# Mutating a minibinder against a bacterial transcriptional regulator

The target, a bacterial transcriptional regulator: MRAHTLSRQLREGNLFAEQCPSREVLKHVTSRWGVLILVALRDGTHRFSDLRRKMGGVSEKMLAQSLQALEQDGFLNRVSYPVVPPHVEYSLTPLGEQVSDKVAALADWIELNLPQVLAQRERLSDGG

The starting binder: PSVRMSEELVSLFFRERRRYRRENPGGGSAEEFVSFFFRNILGVDPEDVDDDDYDFLLMLPDVGEDDMSEEDRAVVRAFLAR

Here is the predicted structure of the unmutated complex.
């Protein structure tokens, strides 16, 4: 990438600026629960309870807040079906699918390299 | 322990949601309040709640109980009669 003009930087945001909108979006999609939600929804629609069960250790409040943030960013659809029994489902928008590809690639890299990461962590905690 | 949906529980839900919204301006999402309702008002672990009952409360209209449309009331009655 060649050097950006000032006008281009202002239009595209500045990830290193403390109060940049890009930082807020980054925070939402890279948060502990944001990544897991985006990855889980690659498998199709989920109810809130489906996500809670799949994401062990998440509190209901943290899950709800993460879903709301991702929805407000335009990455999720929340659809209510007023049938009997009624239900509410979450799915990825087209934009959400795109960002999910990126966070899934990061998650895949972590899983593939986890043994090396854990081995290095053990060496350092032993004072080595 | 399991929770049974009833007209009394639905009325409680509307009253507590109204109170929650007054006490939390800019309040949380439906998902946040429904979870609070089970855990903190009813004292029930949301994991022990039937998924259909959970979603039923999640989709209740965001109006006062007396302001529900007849269509919405019919859905509520049909669900409770199941």
């Amino acid at each position: 990438m060649r050097a950006h003009t000032l006008s281009r930087q202002l239009r595209e945001g500045n990830l290193f600026a403390e109060q940049c909108p890009s930082r807020e979006v980054l925070k939402h999609v890279t948060s502990r629960w944001g990544v897991l939600i985006l990855v889980a929804l690659r498998d199709g629609t989920h109810r809130f309870s489906d996500l809670r069960r799949k994401m062990g250790g998440v509190s209901e409040k943290m899950l709800a807040q993460s879903l709301q943030a991702l929805e407000q960013d335009g990455f999720l659809n929340r659809v209510s079906y007023p049938v009997v029994p009624p239900h509410v489902e979450y799915s990825l928008t087209p934009l959400g699918e795109q960002v999910s590809d990126k966070v899934a690639a990061l998650a895949d890299w972590i899983e593939l390299n986890l043994p090396q990461v854990l081995a290095q962590r053990e060496r350092l905690s032993d004072g080595g | 322990p399991s929770v049974r949906m009833s007209e009394e529980l639905v009325s409680l839900f509307f009253r507590e949601r109204r109170r929650y919204r007054r006490e939390n301006p800019g309040g949380g999402s439906a998902e946040e309040f429904v979870s609070f309702f089970f855990r903190n008002i009813l004292g029930v672990d949301p994991e022990d709640v039937d998924d259909d009952d959970y979603d039923f409360l999640l989709m209740l209209p965001d109006v006062g109980e007396d302001d529900m449309s007849e269509e919405d009331r019919a859905v509520v009655r049909a669900f409770l009669a199941r």

All structures and binding outcomes here are computed by a model, not measured in an experiment.

## Variant 1: D55I

Binder Asp55, in helix 3, forms a salt bridge with target Arg47, touches His87 and hydrogen-bonds to the Val88 backbone. What happens with isoleucine here?

Prediction: The variant is far less likely to bind, by the model, and the starting design remains the running best. The model cannot place it with confidence. Isoleucine's side chain offers neither charge nor hydrogen bonding, which probably explains the loss.

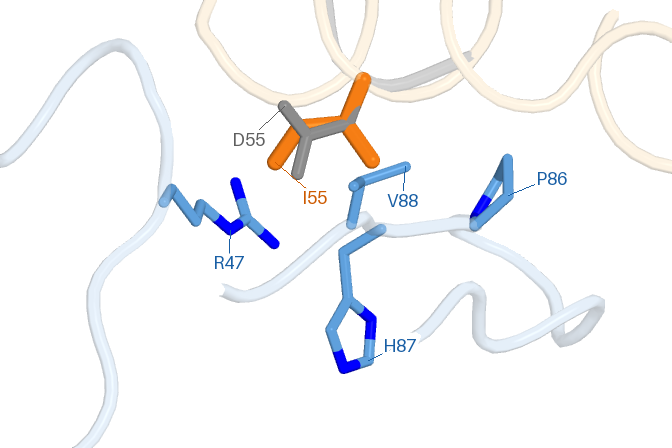
D55I laid onto the earlier pose near target Arg47, His87 and Val88, with the old side chain gray, the new one orange and target residues blue. Dashes in these pictures mark polar contacts in a single prediction; some don't hold up in repeat predictions, and the text doesn't count them.

## Variant 2: S29P

Binder Ser29, in the loop before helix 2, rests against target Gln68. How does proline compare?

Prediction: By the model, the variant is more likely to bind, and it becomes the running best. Pro29 touches target Ala64 and Gln65 as well as Gln68, while several contacts shift elsewhere. Its ring plausibly covers more of this target helix and stiffens the binder's loop.

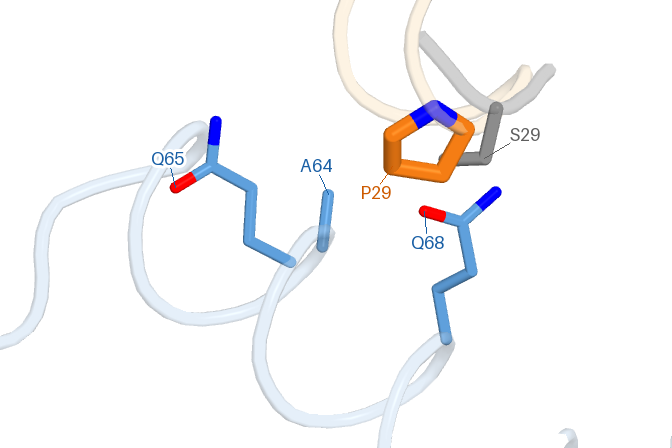
S29P beside target Ala64, Gln65 and Gln68.

## Variant 3: E31W

Binder Glu31, in helix 2, lies against target Phe48, pairs with Arg78 and hydrogen-bonds to Tyr90. What does tryptophan do among these neighbors?

Prediction: Binding becomes far less likely in the model, so Glu31 stays. No reliable pose emerges. Despite the aromatic surroundings, the site seems to need a carboxylate for target Arg78 and Tyr90, and may lack room for the large ring.

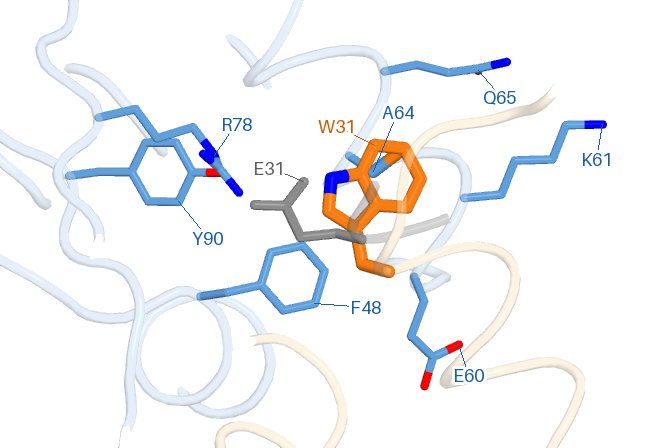
E31W near target Phe48, Arg78 and Tyr90.

## Variant 4: R39L

Binder Arg39, in helix 2, makes a salt bridge with target Glu60. What follows from substituting leucine?

Prediction: The model finds this variant far less likely to bind and gives it no dependable position. Arg39 is kept. Target Glu60 also lies near binder Asp45, so removing the positive charge may both break a bridge and leave that repulsion unbalanced.

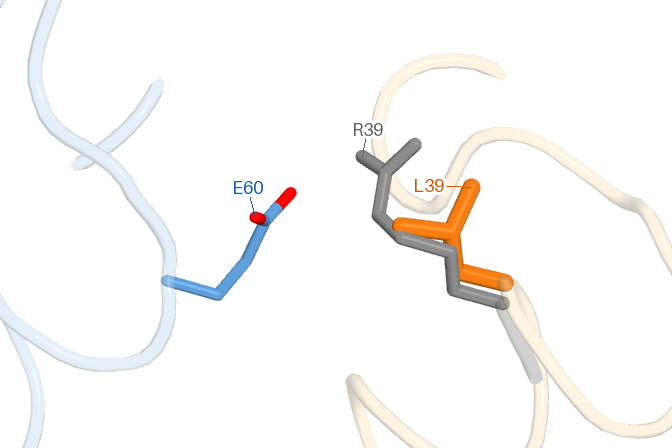
R39L beside target Glu60.

## Variant 5: E32L

Binder Glu32, in helix 2, sits against target Lys61. How does leucine fare here?

Prediction: It is less likely to bind, by the model, and the running best stands. Leu32 still touches target Lys61, but binder Pro29 loses contact with target Gln65. Glutamate probably suits the lysine's positive charge better, even without a steady salt bridge.

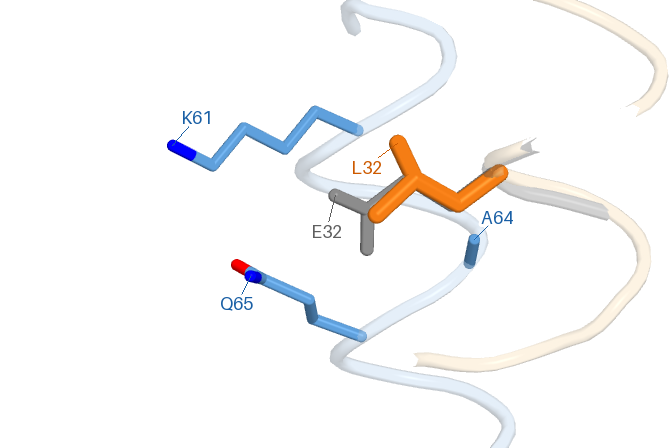
E32L near target Lys61, Ala64 and Gln65.

## Variant 6: M59W

Binder Met59, in helix 3, touches target Ser80, Tyr81, Pro82, Pro86, His87 and Val88, spanning a loop and its flanking strands. What does tryptophan change?

Prediction: The model makes this variant far more likely to bind, and it is the new running best. Trp59 touches only Pro82 and Pro86 of the target, while binder Val75 and Ala78 now reach target Pro86 and Val84, respectively. A broad aromatic ring suits proline rings, and may help seat helix 4 against this loop.

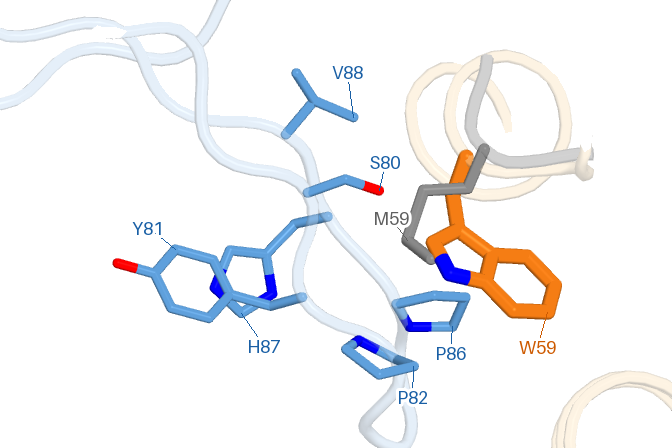
M59W among target Ser80, Tyr81, Pro82, Pro86, His87 and Val88.

## Variant 7: D62T

Binder Asp62, in the loop after helix 3, has no persistent target contact. What is the effect of threonine?

Prediction: The variant is far less likely to bind, by the model, and is dropped. Thr62 grazes target Arg78 and Ser80, and binder Glu32 loses a hydrogen bond to target Gln65. These contacts explain little; aspartate may shape the loop or attract Arg78 from a distance.

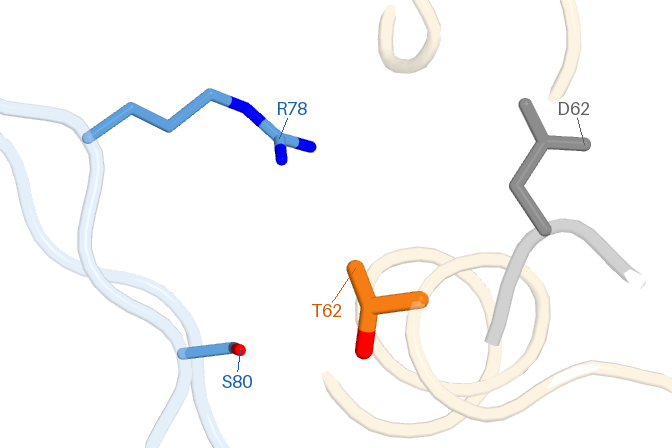
D62T near target Arg78 and Ser80, with the old binder laid onto the new pose.

## Variant 8: G28P/F79Y

Binder Gly28, in a loop, brushes target Gln68, while binder Phe79, in helix 4, lies against target Pro85 and Pro86. What do proline at 28 and tyrosine at 79 do together?

Prediction: The pair is more likely to bind, by the model, and both mutations enter the running best. Each new residue keeps its predecessor's contacts, and the binder's Gly27 backbone gains a hydrogen bond to target Gln68. A stiffer loop could favor that bond, but neither mutation is tested alone, so neither can take the credit.

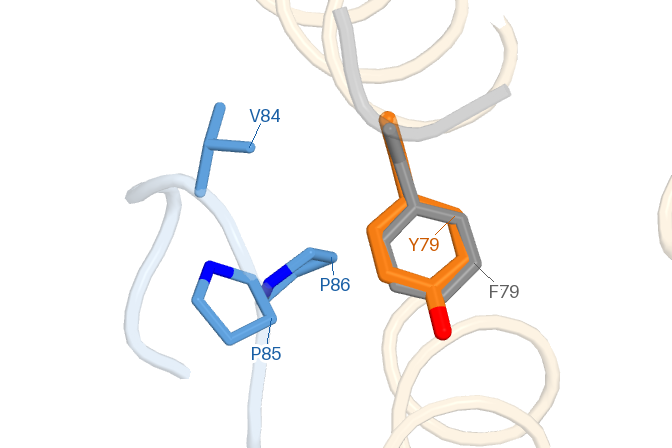
F79Y beside target Val84, Pro85 and Pro86.

## Variant 9: D62T

With Pro28 and Tyr79 in place, binder Asp62 still has no steady partner on the target. How does threonine fare in this setting?

Prediction: Once again the modelled binder is far less likely to bind, and Asp62 stays. Thr62 skims target Arg78 and Ser80, and binder Val75 gains contact with target Val84. The repeated loss suggests a role for aspartate that direct contacts do not reveal.

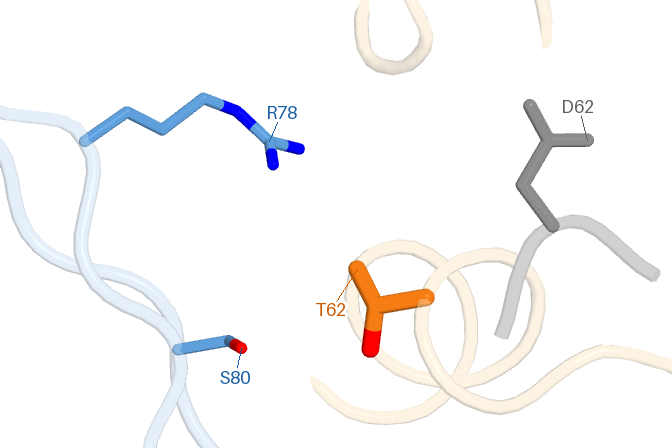
D62T near target Arg78 and Ser80, with the earlier binder laid onto the new pose.

## Variant 10: D51Y

Binder Asp51, in helix 3, forms a salt bridge with target Arg53, a hydrogen bond with Ser49 and a backbone hydrogen bond with Arg47, but also sits near negatively charged Asp50. What does neutral tyrosine do?

Prediction: By the model, it leaves the design far less likely to bind, so the running best holds. Tyr51 touches target Ser49 and hydrogen-bonds to Arg53, while binder Asp55 loses its bond to target Val88. Aspartate's salt bridge and hydrogen bonds apparently outweigh the nearby repulsion.

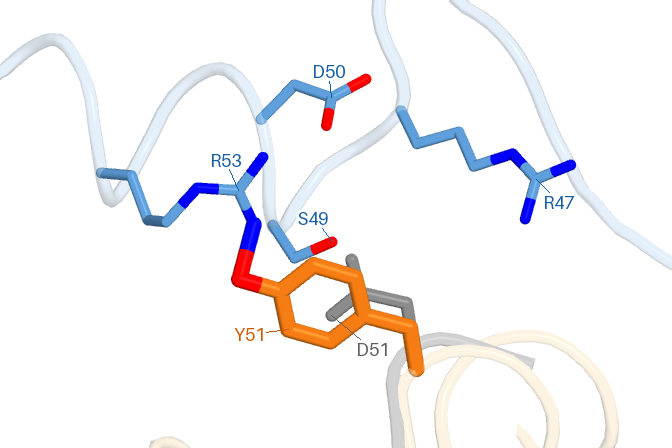
D51Y among target Arg47, Ser49, Asp50 and Arg53.

## Variant 11: Y54F/D62T

Binder Tyr54, in helix 3, rests on target Phe48, while binder Asp62 makes no lasting contact. What comes of combining phenylalanine at 54 with threonine at 62?

Prediction: This variant is less likely to bind, by the model, and neither mutation is kept. Phe54 still meets target Phe48, Thr62 grazes target Ser80, and binder Asp55 lies less closely against target Arg47. The loss is smaller than with D62T alone, so Y54F may soften it, though the contacts do not show how.

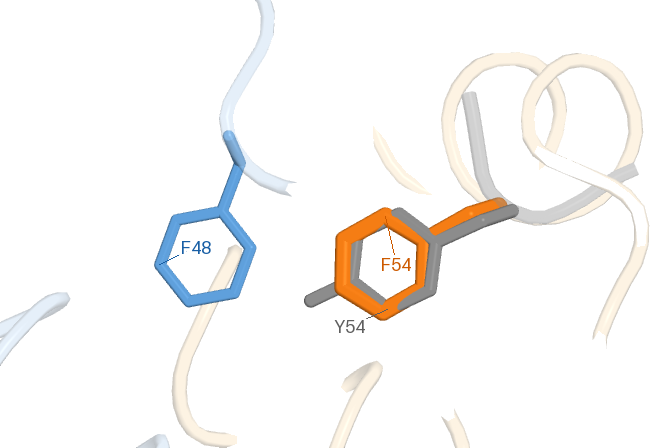
Y54F beside target Phe48.

## Variant 12: S35G

Binder Ser35, in helix 2, sits against target Glu60. What happens when glycine removes its side chain?

Prediction: The model rates the variant far less likely to bind, and Ser35 remains. Gly35 makes only slight contact with target Glu60, and binder Asp51 loses its hydrogen bond to target Ser49. Glycine probably leaves a gap and loosens the helix carrying binder Glu31 and Arg39.

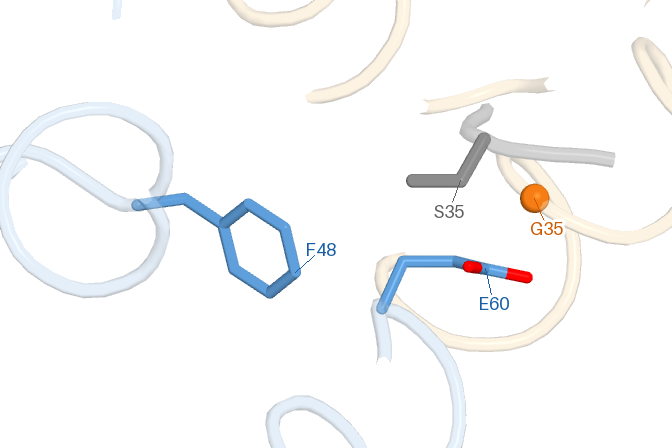
S35G near target Phe48 and Glu60.

## Variant 13: W59Y

Binder Trp59 lies against target Pro82 and Pro86. How does another aromatic residue, tyrosine, compare?

Prediction: With tyrosine the design is far less likely to bind, by the model, so Trp59 stays. Tyr59 touches the same prolines, leaving the difference unexplained by contacts. Tryptophan's larger ring system may cover them better than either tyrosine or methionine.

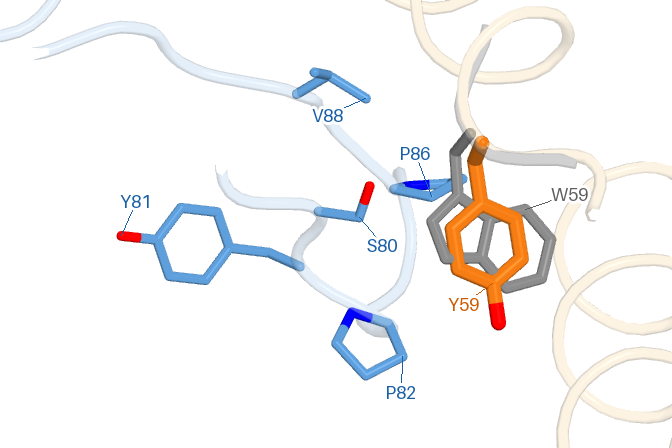
W59Y near target Tyr81, Pro82, Pro86 and Val88.

## Variant 14: A78T

Binder Ala78, in helix 4, touches target Val84. What does the larger threonine do?

Prediction: The variant is about as likely to bind, by the model, and the running best keeps alanine. Thr78 still touches target Val84, now joined by binder Tyr79, while binder Asp55 lies less closely against target Arg47. Either small side chain seems adequate here.

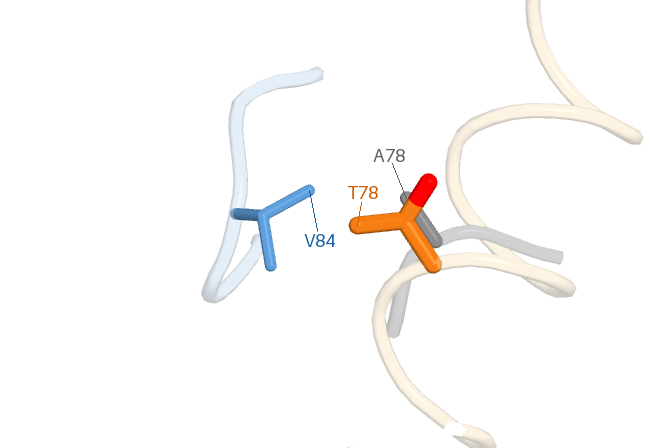
A78T beside target Val84.

## Variant 15: S11R/E47A

Binder Ser11, in helix 1, has no stable target contact, and binder Glu47, in a loop, brushes target Arg52. What follows from arginine at 11 and alanine at 47?

Prediction: Together they make binding far less likely in the model, and both are discarded. Arg11 finds no steady partner, Ala47 grazes target Arg52 and Glu60, and binder Gly27 loses its bond to target Gln68. Both mutations make the binder less negative, which may suit this arginine-rich site poorly, but their effects cannot be separated.

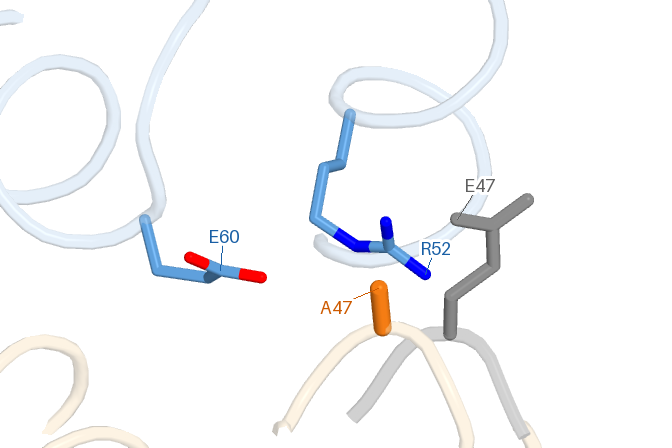
E47A near target Arg52 and Glu60.

## Variant 16: D52M

Binder Asp52, in helix 3, forms a salt bridge with target Arg47 and touches Pro85. How does methionine fare?

Prediction: It is far less likely to bind, by the model, and Asp52 is retained. Met52 keeps the contact with target Pro85 but cannot pair with Arg47, and binder Asp51 loses its hydrogen bond to target Ser49. Charge appears to matter more here than added nonpolar surface.

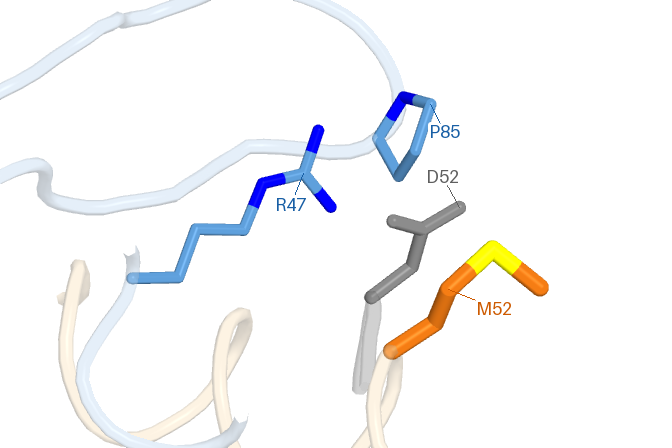
D52M beside target Arg47 and Pro85.

## Variant 17: D51W

Binder Asp51 bonds with target Arg47, Ser49 and Arg53, close to the like charge of Asp50. What does tryptophan do here?

Prediction: By the model, this variant is far less likely to bind, leaving the running best unchanged. Trp51 leans on target Ser49 and Arg53 without aspartate's bonds, and binder Asp52 loses its salt bridge to target Arg47. New contacts from binder Glu47 and Trp59 do not compensate. As with tyrosine, a bulky neutral ring probably disrupts this polar network.

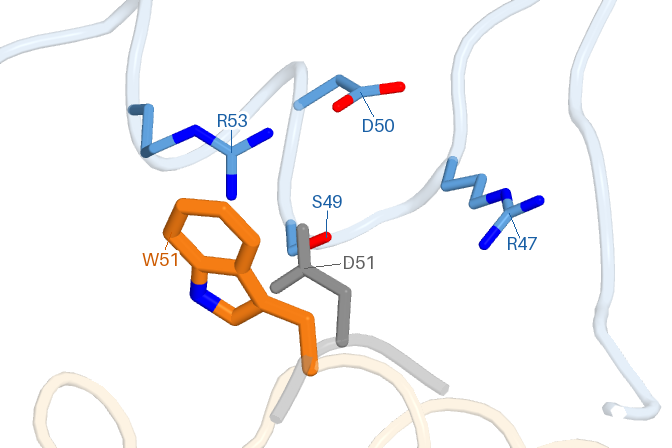
D51W among target Arg47, Ser49, Asp50 and Arg53.

## The final design

The best design overall carries G28P/S29P/M59W/F79Y. By the model, it is far more likely to bind than the starting design, and its interface is confidently predicted.

Its sequence: PSVRMSEELVSLFFRERRRYRRENPGGPPAEEFVSFFFRNILGVDPEDVDDDDYDFLLWLPDVGEDDMSEEDRAVVRAYLAR

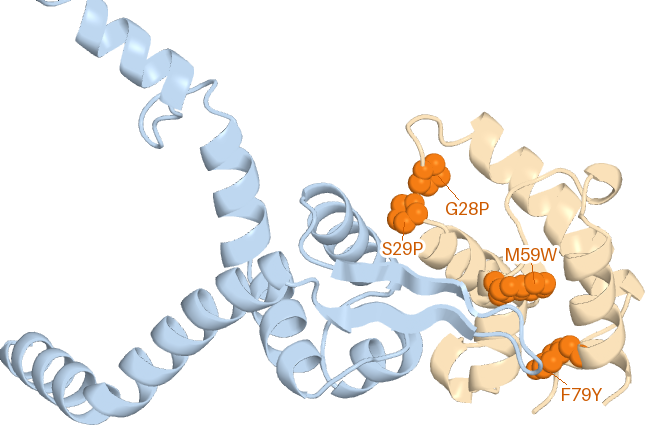
The final complex, with the target pale blue, the binder pale orange and the side chains that differ from the start as orange spheres.

## What this target wants from a binder

The predictions favor matched charges across the polar part of the site. Binder Asp51 serves target Ser49 and Arg53, Asp52 and Asp55 serve target Arg47, and Glu31 serves target Arg78 and Tyr90. Binder Glu32 suits target Lys61, while target Glu60 is met by positive Arg39 and small Ser35.

Elsewhere, they favor rings: tryptophan at binder position 59 against target Pro82 and Pro86, and proline at 29 against target Ala64, Gln65 and Gln68. Binder Pro28 and Tyr79 are supported only as a pair. Every variant keeps an aromatic residue at 54, facing target Phe48, and position 78 accepts alanine or threonine.

The predictions weigh against replacing the charged interface residues with hydrophobic or aromatic ones, putting glycine at 35 or shrinking Trp59 to tyrosine. They also disfavor threonine at 62 and the S11R/E47A pair, so a residue with little direct contact is not necessarily free to change.